Reshaping a minibinder against 6-O-methylguanine DNA methyltransferase

Our target was 6-O-methylguanine DNA methyltransferase from Prosthecochloris sp. GSB1: MSPPPGTFHEKVYDLVRIIPRGKVSTYGIIAERLSLRSAARMVGWALNRADLSSVPAHRVVNRNGELTGKMHFSGKETMRNMLEAEGIAFRPDGTVDLDRHLFLFD

Our starting design was a minibinder of 73 residues: DEAEEIAVVMFWEIYQFLQRVKEKGNPEKVEEFISYLESRIDEADTPEEVIEVLKEIMKDERYLELLLEEYQQ

Folding the sequences together gives this model.
């Protein structure tokens, strides 16, 4: 069941649903899109409660391309596997290649 | 996590109130307070620390003045 309209959670989830397959965005970019530059952590906290069947939370990474949200998926590699299935490239250090895959909501 | 949820809900309620006041008038004063709020949130790391910041914000004289002005309408 979706959170009520107008909540921070629903505004975050609506933005995340826009991120296309094969792209990612960051907690900070989402917070800035909501005019809340200092709220990147709260975006992450809202995504921790997302219904993963309707919100592609796996497409949100931190500013370094790290998969800091992976603990909320059903296995240590589930988030990475989902991104790889979408064609996301990873750097040797295990971070997403943001030069190729970053989505900015323009 | 219960603390994360409390922090998000508290933050959003305060932020929405400040945005409503800004839209009704006196935007420079409200923008300064929003900037202050954001800087204090940046200094906090955990959900518990964010909650403490938000409690302090709710007791701040500038915030209380805005509440009183809104109540009088």
């Amino acid at each position: 069941m979706s959170p009520p309209p107008g909540t921070f959670h629903e505004k975050v989830y609506d933005l995340v649903r826009i991120i296309p397959r094969g792209k990612v965005s960051t907690y900070g970019i989402i917070a800035e899109r909501l005019s809340l530059r200092s709220a990147a952590r709260m975006v992450g906290w809202a995504l921790n409660r997302a219904d993963l069947s309707s919100v592609p939370a796996h497409r949100v990474v931190n500013r370094n391309g790290e998969l800091t949200g992976k603990m909320h998926f059903s296995g240590k590699e589930t988030m990475r596997n989902m991104l790889e299935a979408e064609g996301i490239a990873f750097r040797p250090d295990g971070t997403v290649d943001l030069d190729r895959h970053l989505f900015l909501f323009d | 996590d219960e603390a994360e949820e409390i922090a998000v809900v508290m933050f959003w309620e305060i932020y929405q109130f400040l945005q409503r006041v800004k839209e009704k008038g006196n935007p420079e004063k409200v923008e300064e307070f929003i900037s202050y709020l954001e800087s204090r949130i940046d200094e906090a790391d955990t959900p518990e620390e964010v909650i403490e910041v938000l409690k302090e914000i709710m007791k701040d004289e500038r915030y209380l003045e805005l509440l009183l002005e809104e109540y009088q309408q």

The site on the target included the helical residues F8, H9, K11, R41, M42, W45 and R49, along with two loop stretches, G6 to T7 and S35 to A39. The binder's first helix laid V8, F11, W12 and Y15 against this surface, with E4 and E5 adding polar contacts. Its second helix and the following loop met the target's S38 and R41, while P47 and V50 of its third helix rested on the target's W45.

Every structure and binding outcome here was computed, and none was measured. Each mutant was made from the best design so far, the incumbent, and compared with it.

Consider first F to L at position 11, in the first helix. Relative to the incumbent, predicted affinity was lowered. The phenylalanine had touched the target's L36, A39 and M42, whereas leucine reached only M42. Being hydrophobic was apparently not enough without the reach of the ring.

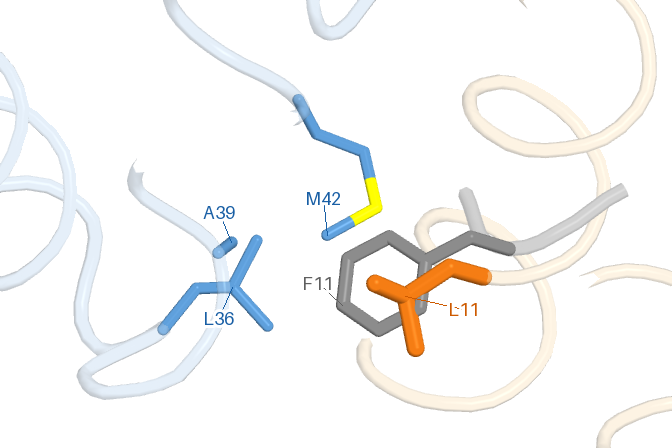
F to L at position 11, with the old side chain in gray, the new one in orange and the target's L36, A39 and M42 in blue. Throughout, dashed lines are the polar contacts of just the one model drawn; a bond that most other predictions lack is treated as absent in the text.

Next came I to D at position 41, in the second helix. Put simply, it made the modelled binder stick far less tightly. The backbone hydrogen bond to the target's R41 survived, though the binder's F11 lost touch with the target's A39. Such modest shifts hardly explained the drop, but a carboxylate may have been costly to strip of water here.

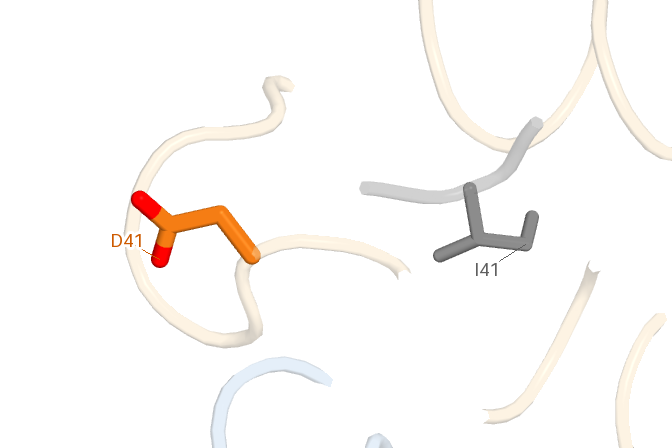
I to D at position 41, with the old binder laid onto the new pose and no target residue near enough to draw.

Predicted binding by the mutant with D to S at position 42 resembled that of the incumbent. Serine only grazed the target's S38, to which aspartate had hydrogen bonded, while the binder's D45 gained a salt bridge to the target's R41. Loss and gain may have cancelled, and the aspartate stayed.

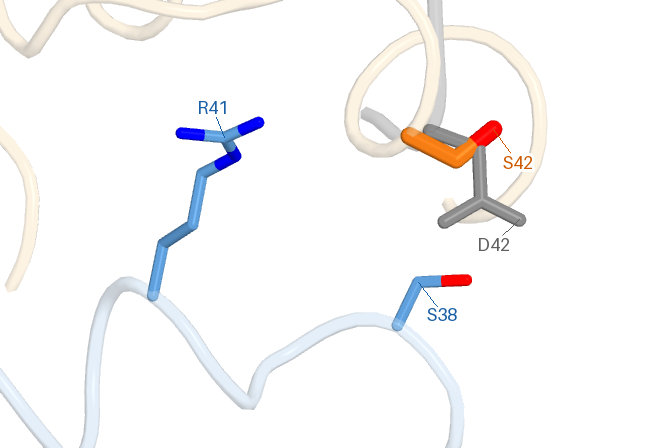
D to S at position 42, beside the target's S38 and R41.

The prediction for F to K at position 11 placed it far below the incumbent. No reliable bound arrangement emerged, so there were no new contacts to inspect. A charged amine was presumably a poor substitute for a ring among the target's nonpolar L36, A39 and M42.

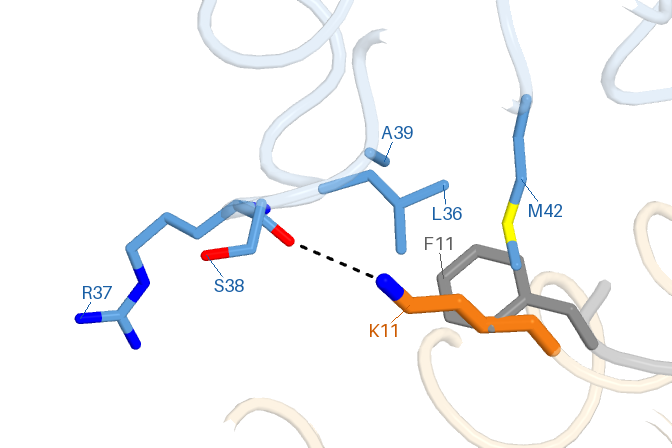
F to K at position 11, with the target's L36 to A39 and M42.

With A to V at position 44 and P to Y at position 47, the binder was predicted to bind far less tightly. In the incumbent, the backbone of loop residue A44 had hydrogen bonded to the target's R41, and P47 had lain against the target's W45. The mutant could not be placed with confidence. Added bulk was a plausible cause, but this pair could not tell us at which position.

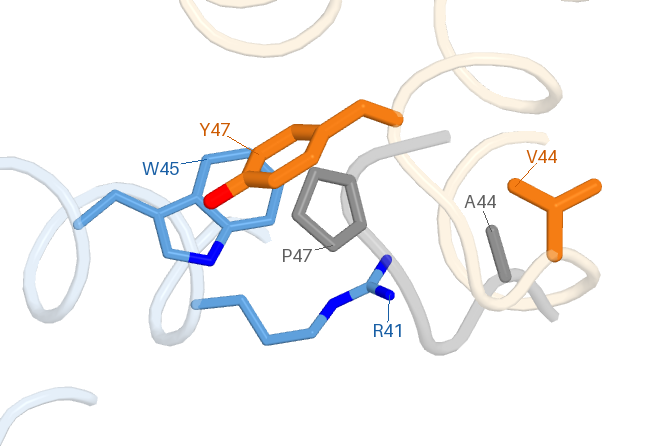
A to V at position 44 and P to Y at position 47, near the target's R41 and W45.

Now consider E to D at position 5 with F to Y at position 11. Computed affinity was neither appreciably raised nor lowered, and neither replacement was kept. Aspartate preserved the hydrogen bond to the target's H9 and the salt bridge to its R49. Tyrosine retained the ring's packing and added a hydrogen bond to the backbone of the target's R37. The binder's W12, however, lost the target's G6 and T7, perhaps offsetting that gain.

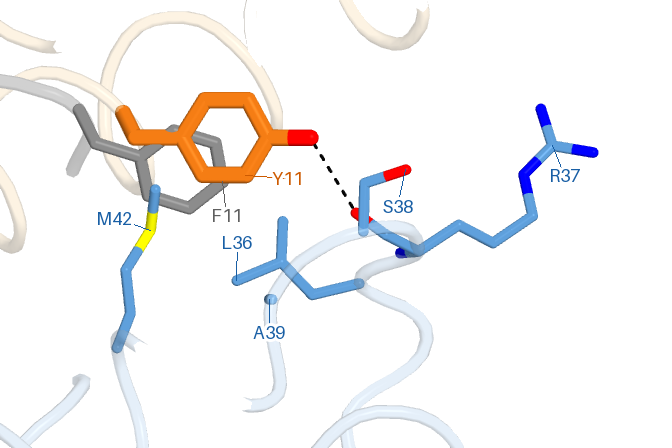
F to Y at position 11, with the target's L36 to A39 and M42.

Changing Y to I at position 15 made the modelled binder stick more tightly, and this mutant became the incumbent. Isoleucine gave up a hydrogen bond to the backbone of the target's S35 but stayed against its L36. Meanwhile, the binder's E38 gained hydrogen bonds to the backbone of the target's R37 and S38. The smaller side chain may have let that loop settle against the second helix.

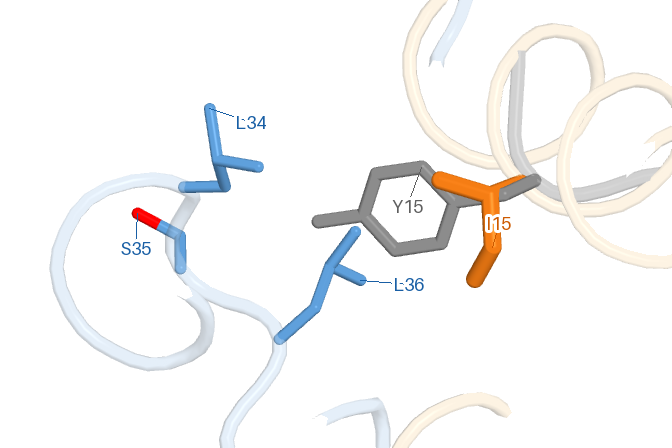
Y to I at position 15, beside the target's L34, S35 and L36.

Expected binding with V to F at position 8 and E to Q at position 31 trailed far behind the incumbent's. Valine had nestled among the target's F8, H9, M42 and W45, and of these the new ring touched only F8. The binder's E5 also lost its hydrogen bond to the target's H9. Position 31 had no lasting target contact before or after, so an oversized ring was the likelier cause, though it was not tested alone.

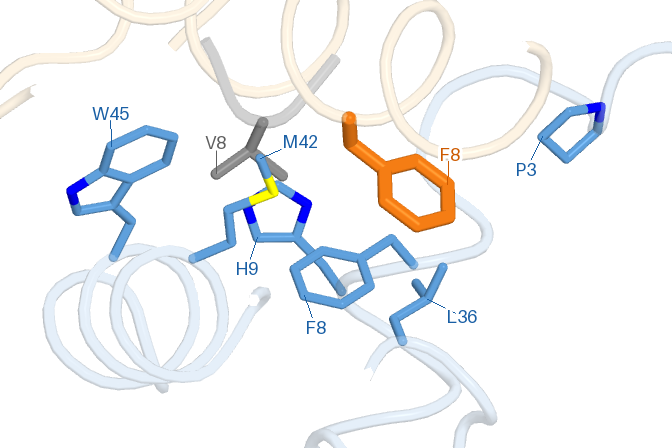
V to F at position 8, with target residues including F8, H9, M42 and W45.

The calculation for A to F at position 7 with A to I at position 44 put the pair far below the incumbent. These alanines had sat by the target's W45 and R41, respectively, and the mutant gave no trustworthy complex. One or both positions may have lacked room for a larger side chain.

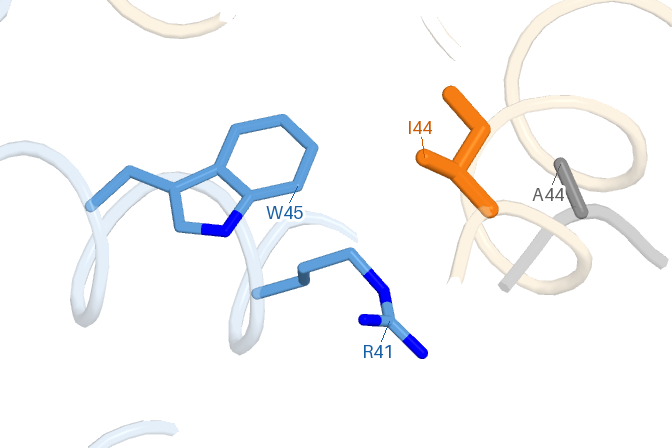
A to I at position 44, near the target's R41 and W45.

With Q to M at position 16, the binder appeared in the model to bind about as tightly as before. Glutamine had only brushed the target's G6, and methionine found no steady partner, so there was probably little at stake. The incumbent stood.

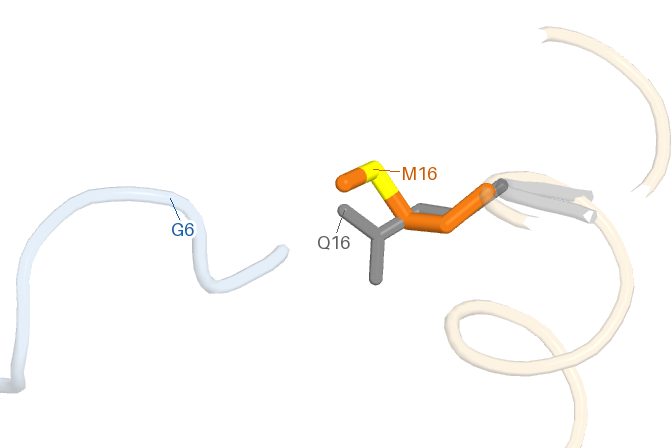
Q to M at position 16, near the target's G6.

Consider also Q to E at position 16. Predicted affinity was essentially unchanged, and glutamine remained. Glutamate made the same glancing contact with the target's G6, suggesting that this edge of the interface cared little about charge.

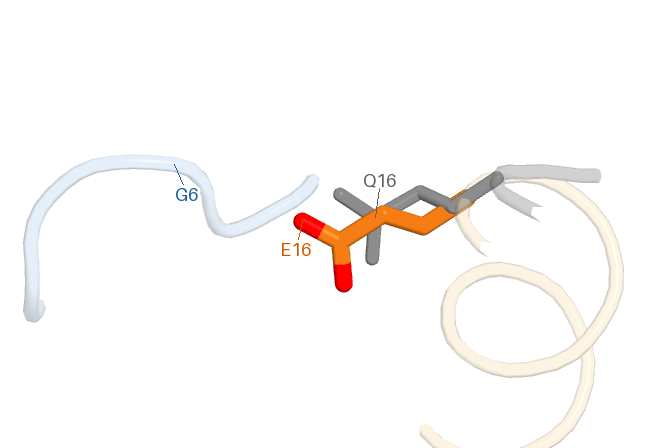
Q to E at position 16, near the target's G6.

The replacement V to R at position 50, in the third helix, made the binder stick far less tightly in the prediction. Valine had leaned on the target's W45, and with arginine no convincing docked structure was found. A long, charged side chain probably fitted badly in that nonpolar space.

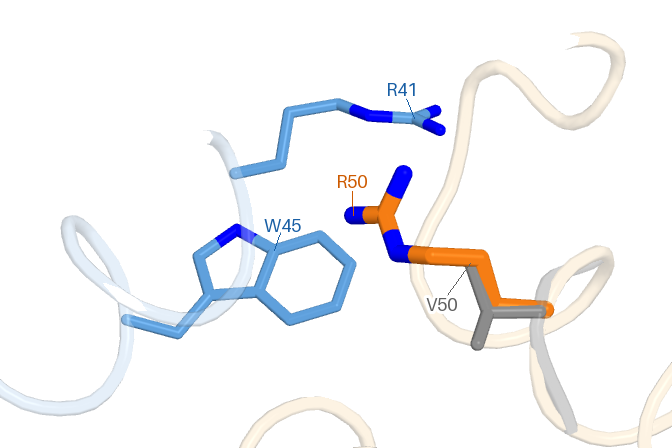
V to R at position 50, with the mutant laid onto the earlier design's pose beside the target's R41 and W45.

Computed binding with V to L at position 8 and I to E at position 41 fell far short of the incumbent's. Leucine kept valine's partners and added the target's A46, while glutamate formed a salt bridge with the target's R41. Yet the binder's A7 and V50 both came away from the target's W45. The earlier aspartate result cast suspicion on the acid at position 41, although leucine could have contributed. New contacts alone did not ensure a better prediction.

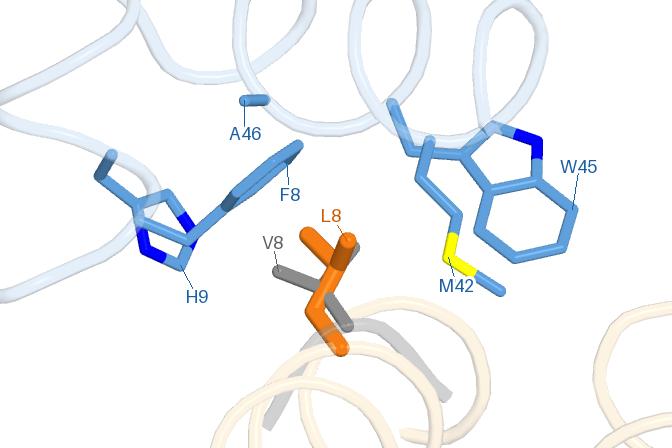
V to L at position 8, among the target's F8, H9, M42, W45 and A46.

The prediction for V to I at position 8 with V to I at position 50 placed this mutant above the incumbent, and both replacements were carried forward. Each added one carbon and kept the branching of valine. The binder's I8 now also reached the target's A46, and its I50 touched the target's M42 as well as W45. Some contacts elsewhere were traded, but fuller hydrophobic packing seemed the likely benefit, with neither replacement earning the credit alone.

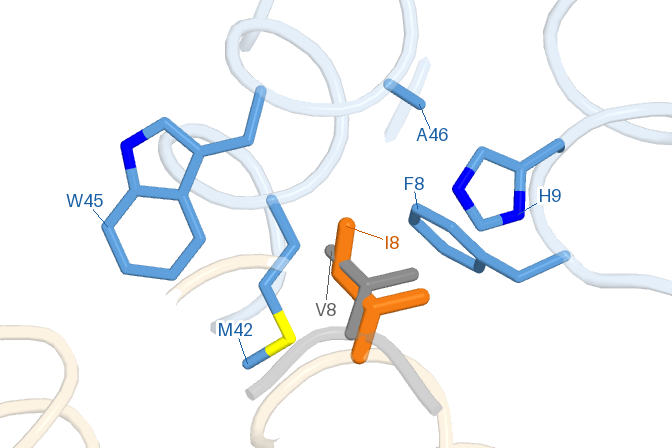
V to I at position 8, among the target's F8, H9, M42, W45 and A46.

With P to Y at position 47, this time by itself, the binder was expected to bind far less tightly. Proline had rested on the target's W45, and the mutant had no dependable placement. This replacement was therefore damaging without any change at position 44, perhaps through crowding or through loss of proline's constraint on the backbone.

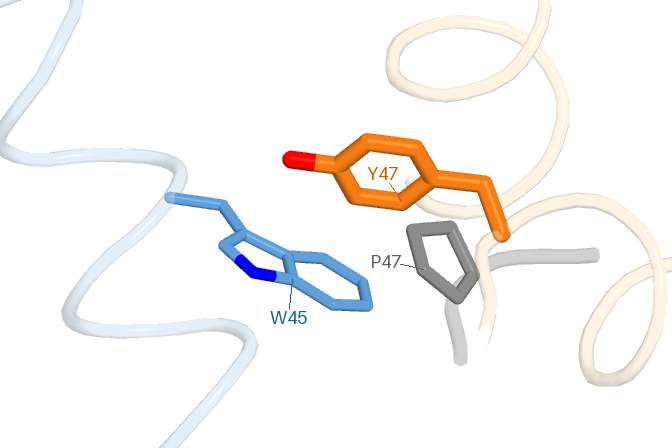
P to Y at position 47, beside the target's W45.

Consider I to Y at position 8 with E to L at position 38. Predicted affinity was sharply lowered, and the bound geometry was left uncertain. Tyrosine may have overfilled the hollow that isoleucine had occupied. Leucine, for its part, could not reproduce glutamate's side-chain hydrogen bonds to the target's R37 and S38, or its salt bridge to R37. Either could have been responsible.

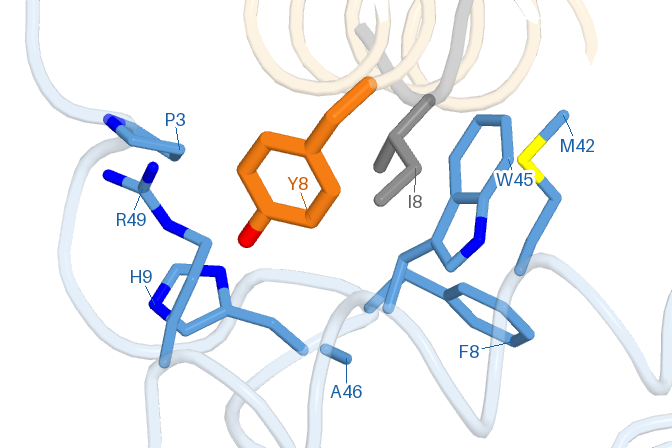
I to Y at position 8, with target residues including F8, H9, M42 and W45.

Modelled binding with I to K at position 34, in the second helix, surpassed that of the incumbent, and the lysine was kept. Isoleucine had made no persistent target contact, whereas lysine hydrogen bonded to the backbone of the target's S35. The binder's own S35 and S39 also gained hydrogen bonds to the target's R37. A long, flexible donor seemed to suit the backbone of this loop.

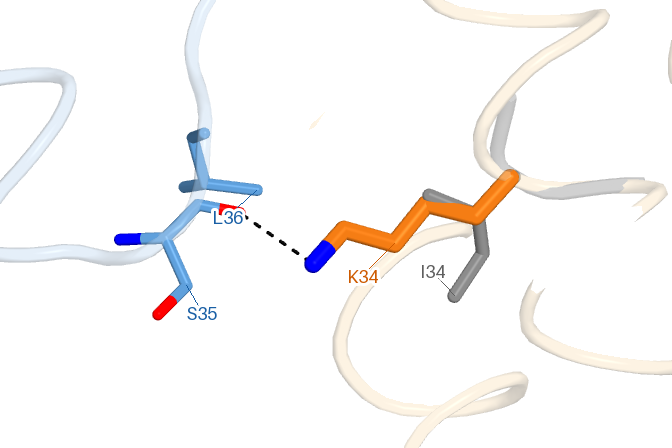
I to K at position 34, beside the target's S35 and L36.

The best design overall carried I8, I15, K34 and I50, and was predicted to bind far better than the start, with a confidently modelled interface: DEAEEIAIVMFWEIIQFLQRVKEKGNPEKVEEFKSYLESRIDEADTPEEIIEVLKEIMKDERYLELLLEEYQQ

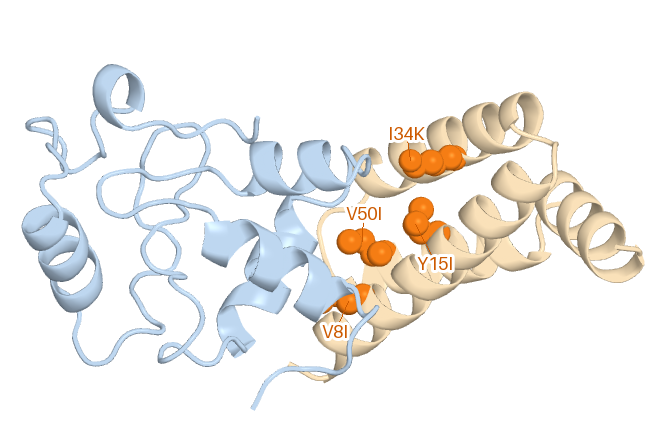
The whole final complex, with the target in pale blue, the binder in pale orange and the side chains that differ from the start as orange spheres.

So what did this target want? The predictions favored a closely fitted hydrophobic center, with isoleucines at binder positions 8 and 50 against the target's M42 and W45, and an aromatic ring at 11 spanning the target's L36, A39 and M42. They preferred isoleucine at 15 and 41, and proline at 47. The binder's W12 covered the target's T7, F8, K11 and L36, though it was never varied.

Around that center, the favored designs offered polar partners: an acid at binder position 5 for the target's H9 and R49, and lysine at 34 and glutamate at 38 for the target's S35 to S38 loop. Binder positions 16 and 42 tolerated the replacements tried. The predictions argued against leucine or lysine at 11, an acid at 41, tyrosine at 47 and arginine at 50. Less directly, since the evidence came only from paired replacements, they also discouraged aromatic rings at 8 and extra bulk at 7 and 44.